The binder covered a surface formed by short helices near the N terminus of the target, the loop that follows them and nearby strands. The target was a PD-(D/E)XK nuclease family protein from Micrococcales, possibly a single domain of it, and the binder was a helical miniprotein of 93 residues. All structures and outcomes described here were computed, with predicted complexes assessed at their interface, and none was measured.

Target sequence: MPQLKEAFLASEWAWRTPIDVEVAIETVIDGIAVRGRIDAVFGRTDGGVTVVDWKTGPQPSGADAAHRALQVGAYALAYVRLRGLSPDQVDAAFYYARTGTTVRPTLPDEAELIRLLGSIAD

Starting binder sequence: MEEDLAEIKRIGAEFIIEAERKLEEGGSDEDLIRIARRYRRRLRPYKRELRRRRGDGFILDHLHNMVTGDEPSLADIKKILRHVERMEERMER

Folding the sequences together gives this model.
Amino acid sequence: MPQLKEAFLASEWAWRTPIDVEVAIETVIDGIAVRGRIDAVFGRTDGGVTVVDWKTGPQPSGADAAHRALQVGAYALAYVRLRGLSPDQVDAAFYYARTGTTVRPTLPDEAELIRLLGSIAD
Amino acid sequence: MEEDLAEIKRIGAEFIIEAERKLEEGGSDEDLIRIARRYRRRLRPYKRELRRRRGDGFILDHLHNMVTGDEPSLADIKKILRHVERMEERMER
């Protein structure tokens, strides 16, 4: 517990205020149901947003990391459609609380996200 | 400046950690104000930087309140501590 607090206070996230927290996502994208929750959304100075997912476990690698990027990418796409933003106005971050590490994955573009979501839903 | 902001964050983090530790030990509201007075003195040189940073974040706003008033406000102290607690609770889910 104290280690988590120290790491958080050393992170960028402690010193900013999220514009949205615990955002429920329940929508249909190109015929595919997307359900989930975004832990936090922060505003960017350029008017875009960063979708942040808090993680208490170890950082994944390989296919696990790609799968998590797909999931957060789907939530980010749903969020920007809900808010009337374009896909280039969103990025994502994973915050690993045990280490205070922030990772910003490269999200698939919208066409790739829709294709990958279609393959998983089937 | 970025160096000033980094120092503000370091001082603020130390304040939060010390204040929460005091509460866990059974400390009183007066103990919190006493702690806040010490950190207010350390933050006072950064009053102008804190003013420039108004609106950037909840904690920074309330640290600015601490250096602009005659005394630290217990309400501001508790708002800072509650904010950190709520963020931690969300991360532990």

At the start, the binder's first helix lay against target Lys5, Leu9 and Trp15, its fourth against Trp15 and Thr17, and its fifth against Lys5, Phe8, Val21, Glu22, Trp54 and Tyr95. Each mutant was made from, and compared with, the best design so far, called the template.

The E88W mutant ranked level with the template and was set aside. In the fifth helix, Glu88 had formed a salt bridge with target Lys5. Tryptophan gave this up but packed against target Leu4, Lys5 and Phe8, while binder Glu85 took over the bridge, suggesting an even trade.

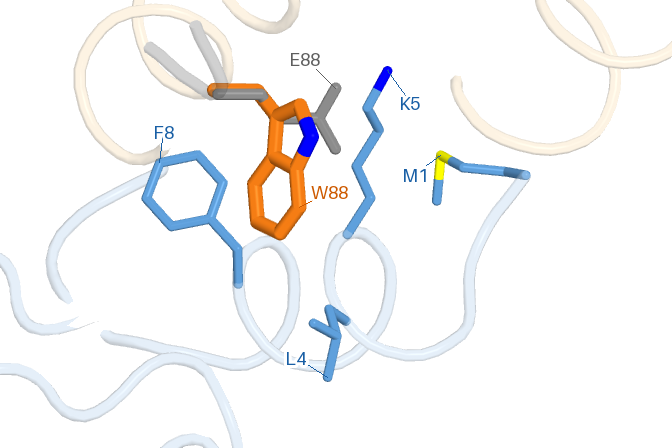
E88W beside target Met1, Leu4, Lys5 and Phe8, with the old side chain gray, the new one orange and target residues blue. These views use one predicted model apiece and draw its polar contacts as dashes; the text counts only contacts that most of the models share.

Combining I16A and I59E gave a mutant that ranked far worse, with no reliably predicted complex. Binder Ile16 had rested on target Leu9, and Ile59 on target Trp15. Shrinking one hydrophobic side chain and charging the other probably undermined this packing, though their effects could not be separated.

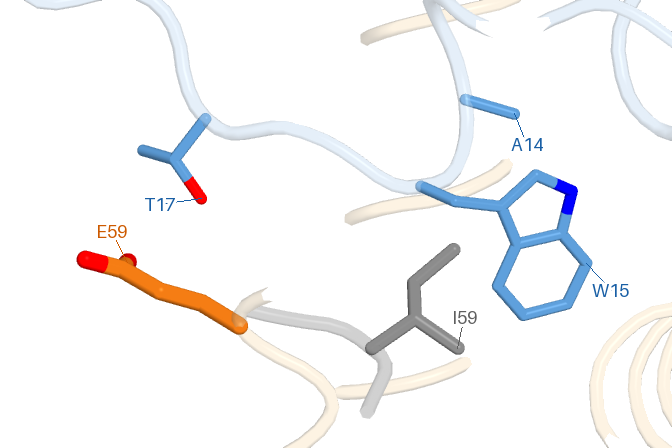
I59E, overlaid on the template's pose, near target Ala14, Trp15 and Thr17.

A mutant carrying A13E, T68A and E88D ranked far worse. Glu13 put a carboxylate against the hydrophobic target Leu9, which lost its contact with binder Ile17. The shorter Asp88 still touched target Lys5 but formed no salt bridge. Either could have been costly, whereas position 68 had no lasting contact with the target.

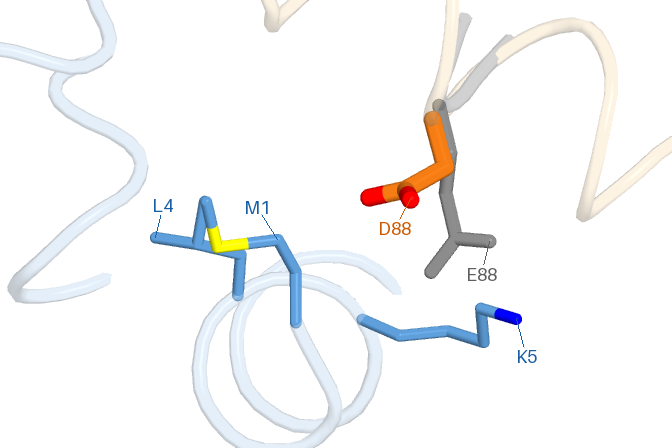
E88D with target Met1, Leu4 and Lys5.

D56E left the ranking essentially unchanged and was not kept. Both acidic side chains, in a binder loop, only grazed target Trp15, Arg16 and Thr17, so the added length apparently mattered little.

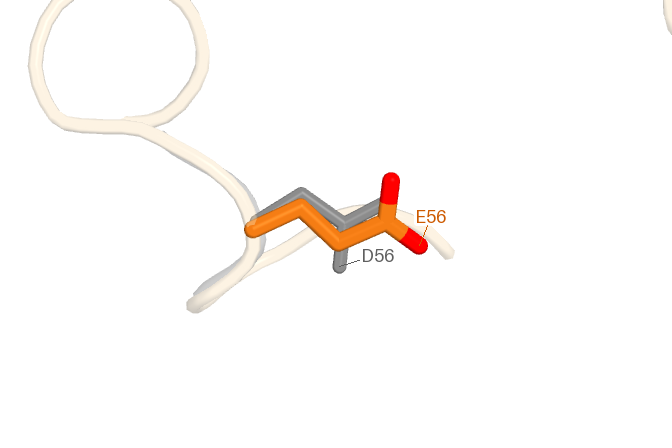
D56E, with no target residue near enough to be drawn.

With A13W, D56F and L63F, the design ranked far worse and could not be placed dependably on the target. Binder Ala13 had sat against target Leu9, while Asp56 and Leu63 had skirted target Trp15. The aromatic rings may have crowded the interface or disturbed the binder's fold.

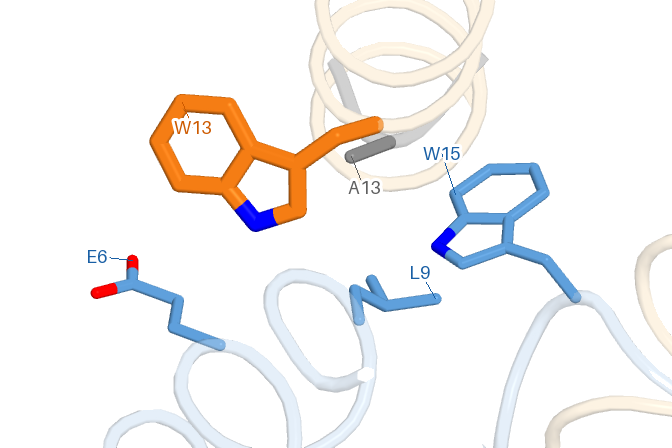
A13W with target Glu6, Leu9 and Trp15.

The pair I17A and E20R ranked far worse. Alanine lost the packing of binder Ile17 on target Leu9, and Arg20 replaced a salt bridge to target Lys5 with a nearby positive charge. Binder Glu88 also lost its bridge to that lysine. Lost packing and repulsion plausibly outweighed new contacts by binder Val84 and Glu88.

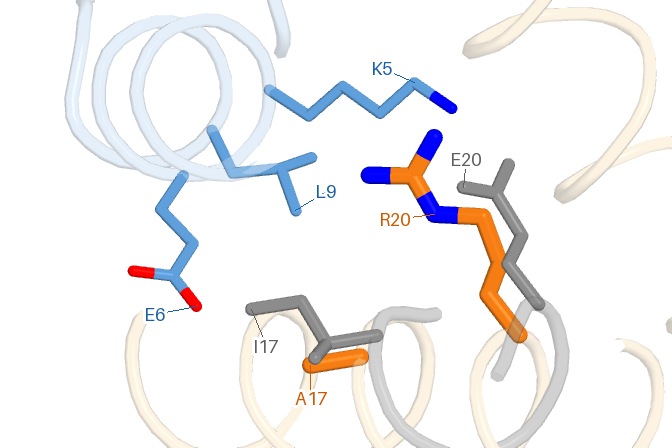
E20R and I17A with target Lys5, Glu6 and Leu9.

G57Q ranked worse. Where the loop glycine had hardly met the target, glutamine packed on target Trp15 and Arg16, and binder His83 gained hydrogen bonds to the target backbone. However, the backbone hydrogen bond from binder Phe58 to target Thr17 disappeared, as did the packing of binder Glu20 on target Lys5. The loop may have needed glycine's flexibility to sit well.

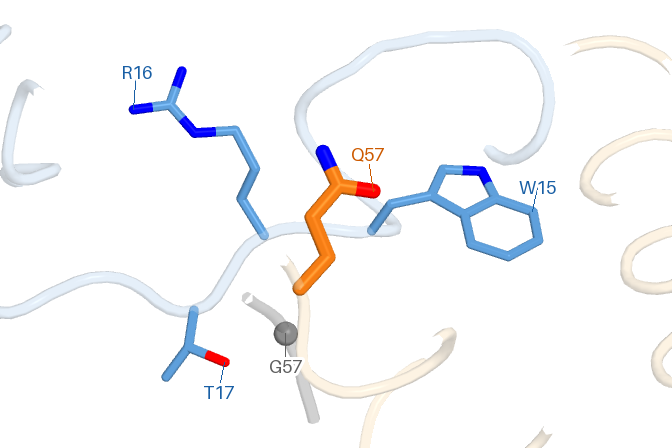
G57Q with target Trp15, Arg16 and Thr17.

Together, E71R, M87Q and E88M ranked better, and this mutant became the template. Met88 exchanged the salt bridge for packing on target Leu4, Lys5 and Phe8, and binder Val84 reached target Leu9. Gln87 kept methionine's contact with target Phe8 but not with Trp54, while position 71 stayed off the interface. Flexible methionine may have suited this largely nonpolar patch, but tryptophan had touched the same residues without benefit, and no single change could be credited.

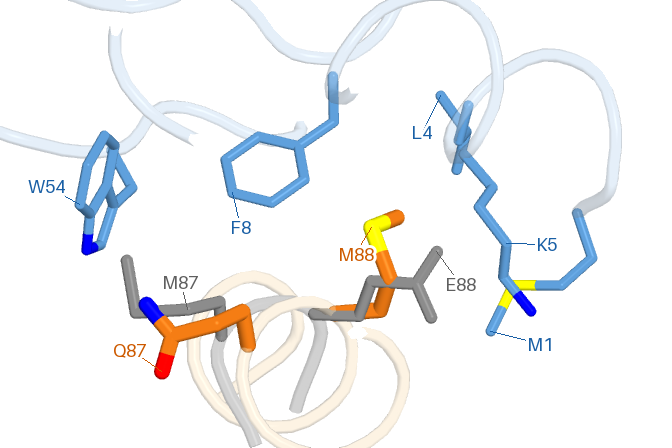
E88M and M87Q with target Met1, Leu4, Lys5, Phe8 and Trp54.

The mutant with E20D, F58L and M88Y ranked worse. Asp20 retained the salt bridge to target Lys5 without packing on it, and Leu58 retained the backbone hydrogen bond to target Thr17. Tyr88 missed target Phe8, and binder Glu92 left target Met1. Reduced packing was a likely cause.

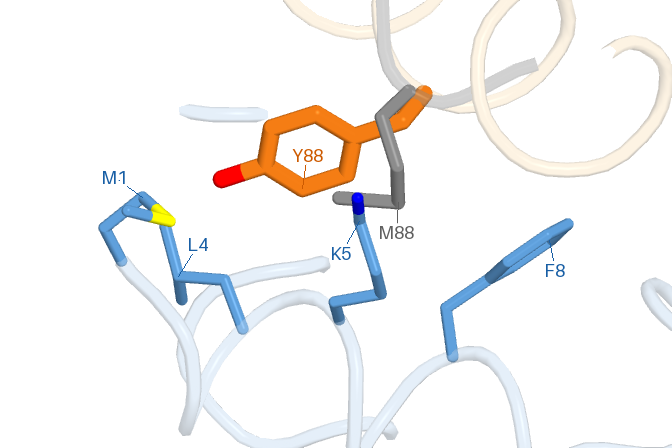
M88Y with target Met1, Leu4, Lys5 and Phe8.

M91I ranked better and was carried forward. Isoleucine kept methionine's packing on target Phe8 and Trp54 but gave up Tyr95, while binder Glu92 settled against target Leu4. The branched, less flexible side chain may have fitted these aromatic rings more snugly.

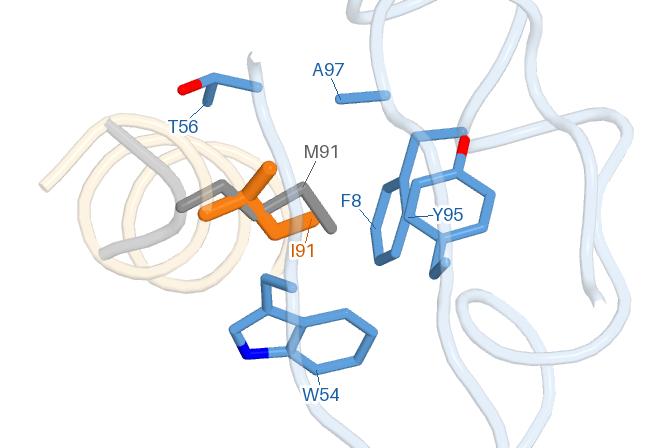
M91I with target Phe8, Trp54, Thr56, Tyr95 and Ala97.

Introducing G12L, D56I and E92H produced a mutant that ranked far worse and had no credible predicted binding mode. Binder Gly12 and Asp56 had been at the fringe of target Trp15, and Glu92 had packed on target Leu4. Leucine may not have fitted the space left by glycine, but the cause remained uncertain.

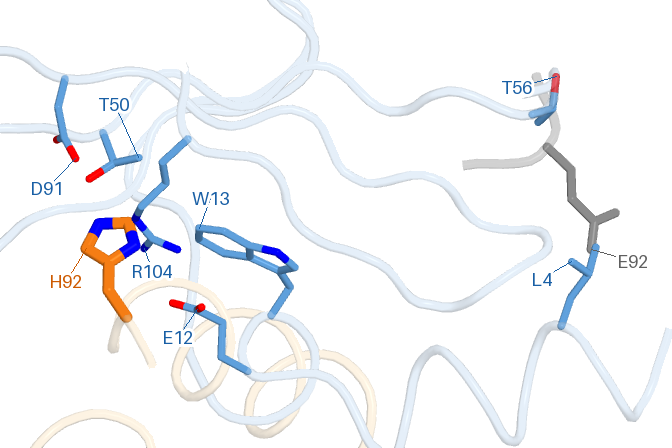
E92H, overlaid on the template's pose, with target Leu4, Glu12, Trp13, Thr50, Thr56, Asp91 and Arg104.

The changes I17Y, E20V and L63Y ranked far worse, leaving the binder's position unresolved. In the template, Ile17 packed on target Glu6 and Leu9, Glu20 paired with target Lys5, and Leu63 brushed target Trp15. Valine could not form that salt bridge, and the tyrosines may have been too bulky.

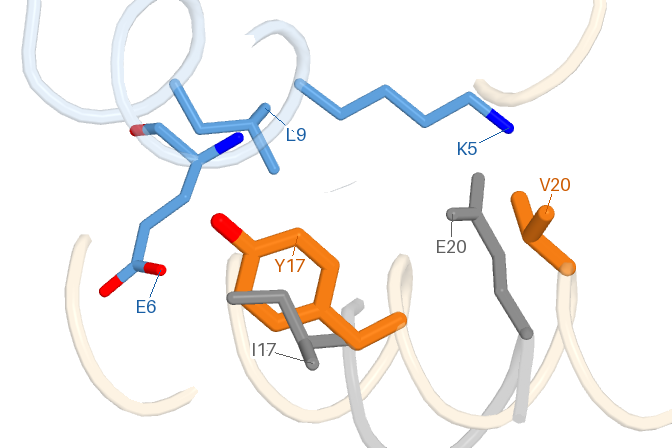
I17Y and E20V with target Lys5, Glu6 and Leu9.

When K9I, A13E and R90E were combined, the mutant ranked far worse. Ile9 packed on target Trp15 as lysine had, and position 90 remained peripheral. As in the earlier A13E mutant, glutamate lay against target Leu9 and binder Ile17 lost its contact there. The recurrence suggested that charge at position 13 was unsuitable, although it was never tested alone.

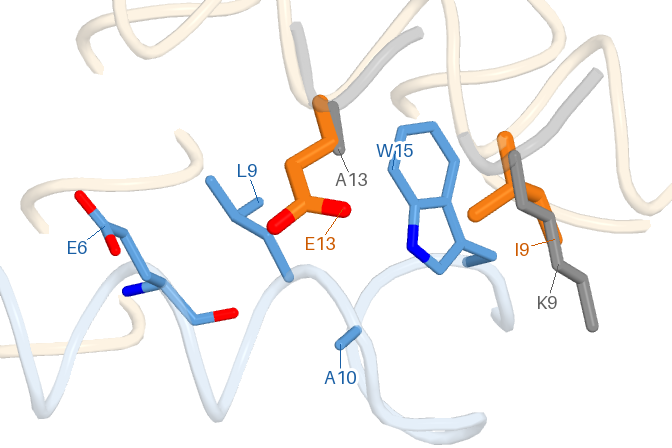
A13E and K9I with target Glu6, Leu9, Ala10 and Trp15.

L60Q with M88K ranked far worse. Gln60 still met target Trp15, but with a more polar side chain. Lys88 lost methionine's packing and brought a positive charge close to target Lys5, which parted from binder Val84 and Glu85. A new hydrogen bond from binder Gln87 to the backbone of target Trp13, and packing of Ile91 on target Tyr95, apparently did not compensate.

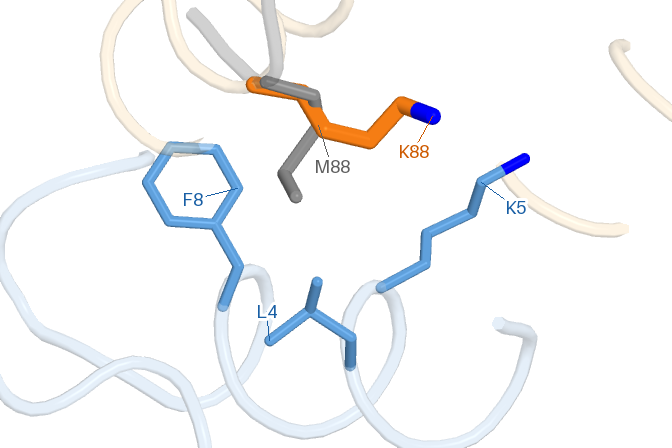
M88K with target Leu4, Lys5 and Phe8.

The mutant bearing E20S and H83Y ranked better and replaced the template. Ser20 gave up the salt bridge and packing with target Lys5. Tyr83 lay loosely along target Ala14, Arg16, Thr17 and Pro18, where histidine had only skimmed Ala14. These light contacts did not clearly explain the gain, but the bridge from position 20 was evidently dispensable in this setting.

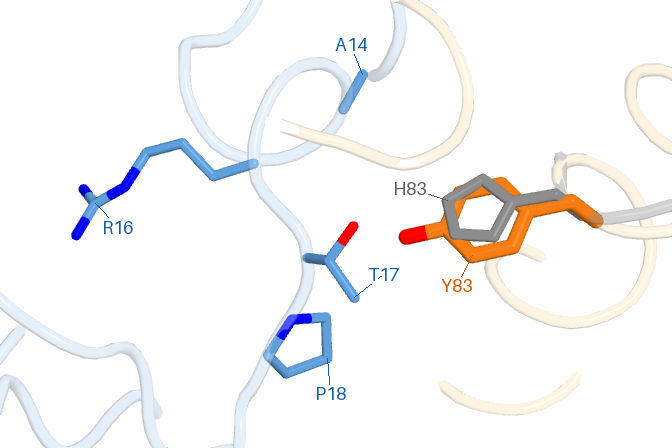
H83Y with target Ala14, Arg16, Thr17 and Pro18.

F58S ranked far worse. The backbone hydrogen bond to target Thr17 survived, and binder Asp56 and Tyr83 added hydrogen bonds to the same target loop, so the contacts did not account for the drop. The phenyl ring may have supported the binder's own structure at the start of the fourth helix.

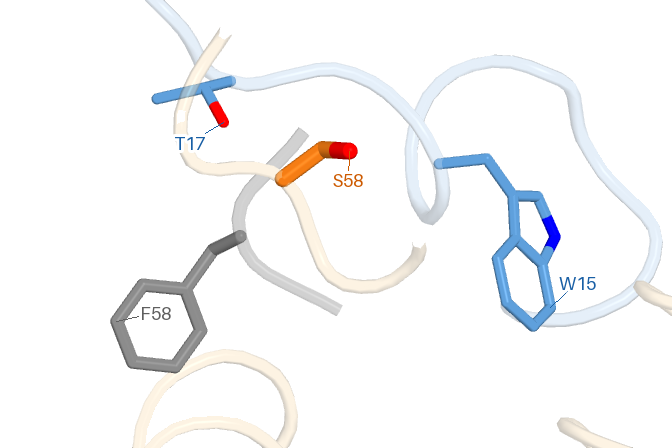
F58S with target Trp15 and Thr17.

The best design carried E20S, E71R, H83Y, M87Q, E88M and M91I. It ranked far better than the starting binder, and its interface was predicted with confidence.

Final binder sequence: MEEDLAEIKRIGAEFIIEASRKLEEGGSDEDLIRIARRYRRRLRPYKRELRRRRGDGFILDHLHNMVTGDRPSLADIKKILRYVERQMERIER

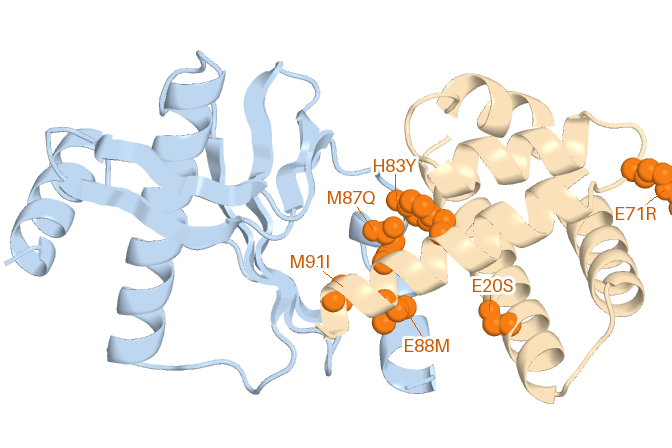
The final complex, with the target pale blue, the binder pale orange and side chains that differ from the start as orange spheres.

Overall, the predictions favored hydrophobic packing on target Leu4, Phe8, Leu9, Trp15 and Trp54. On the binder, this meant aliphatic Ile16, Ile17 and Val84 against Leu9, Ile59 and Leu60 with the chain of Lys9 against Trp15, flexible Met88 across Leu4, Lys5 and Phe8, and branched Ile91 against Phe8 and Trp54. Binder Glu85 and Arg93 supplied complementary charges for target Lys5 and Glu22. Single changes supported isoleucine at binder position 91, glycine at 57 and phenylalanine at 58, whose backbone bonded to target Thr17. With less certainty, since these changes came in groups, the predictions disfavored positive charge near target Lys5, charged or polar side chains against target Leu9 and Trp15, and added bulk at binder positions 12, 13, 17 and 63.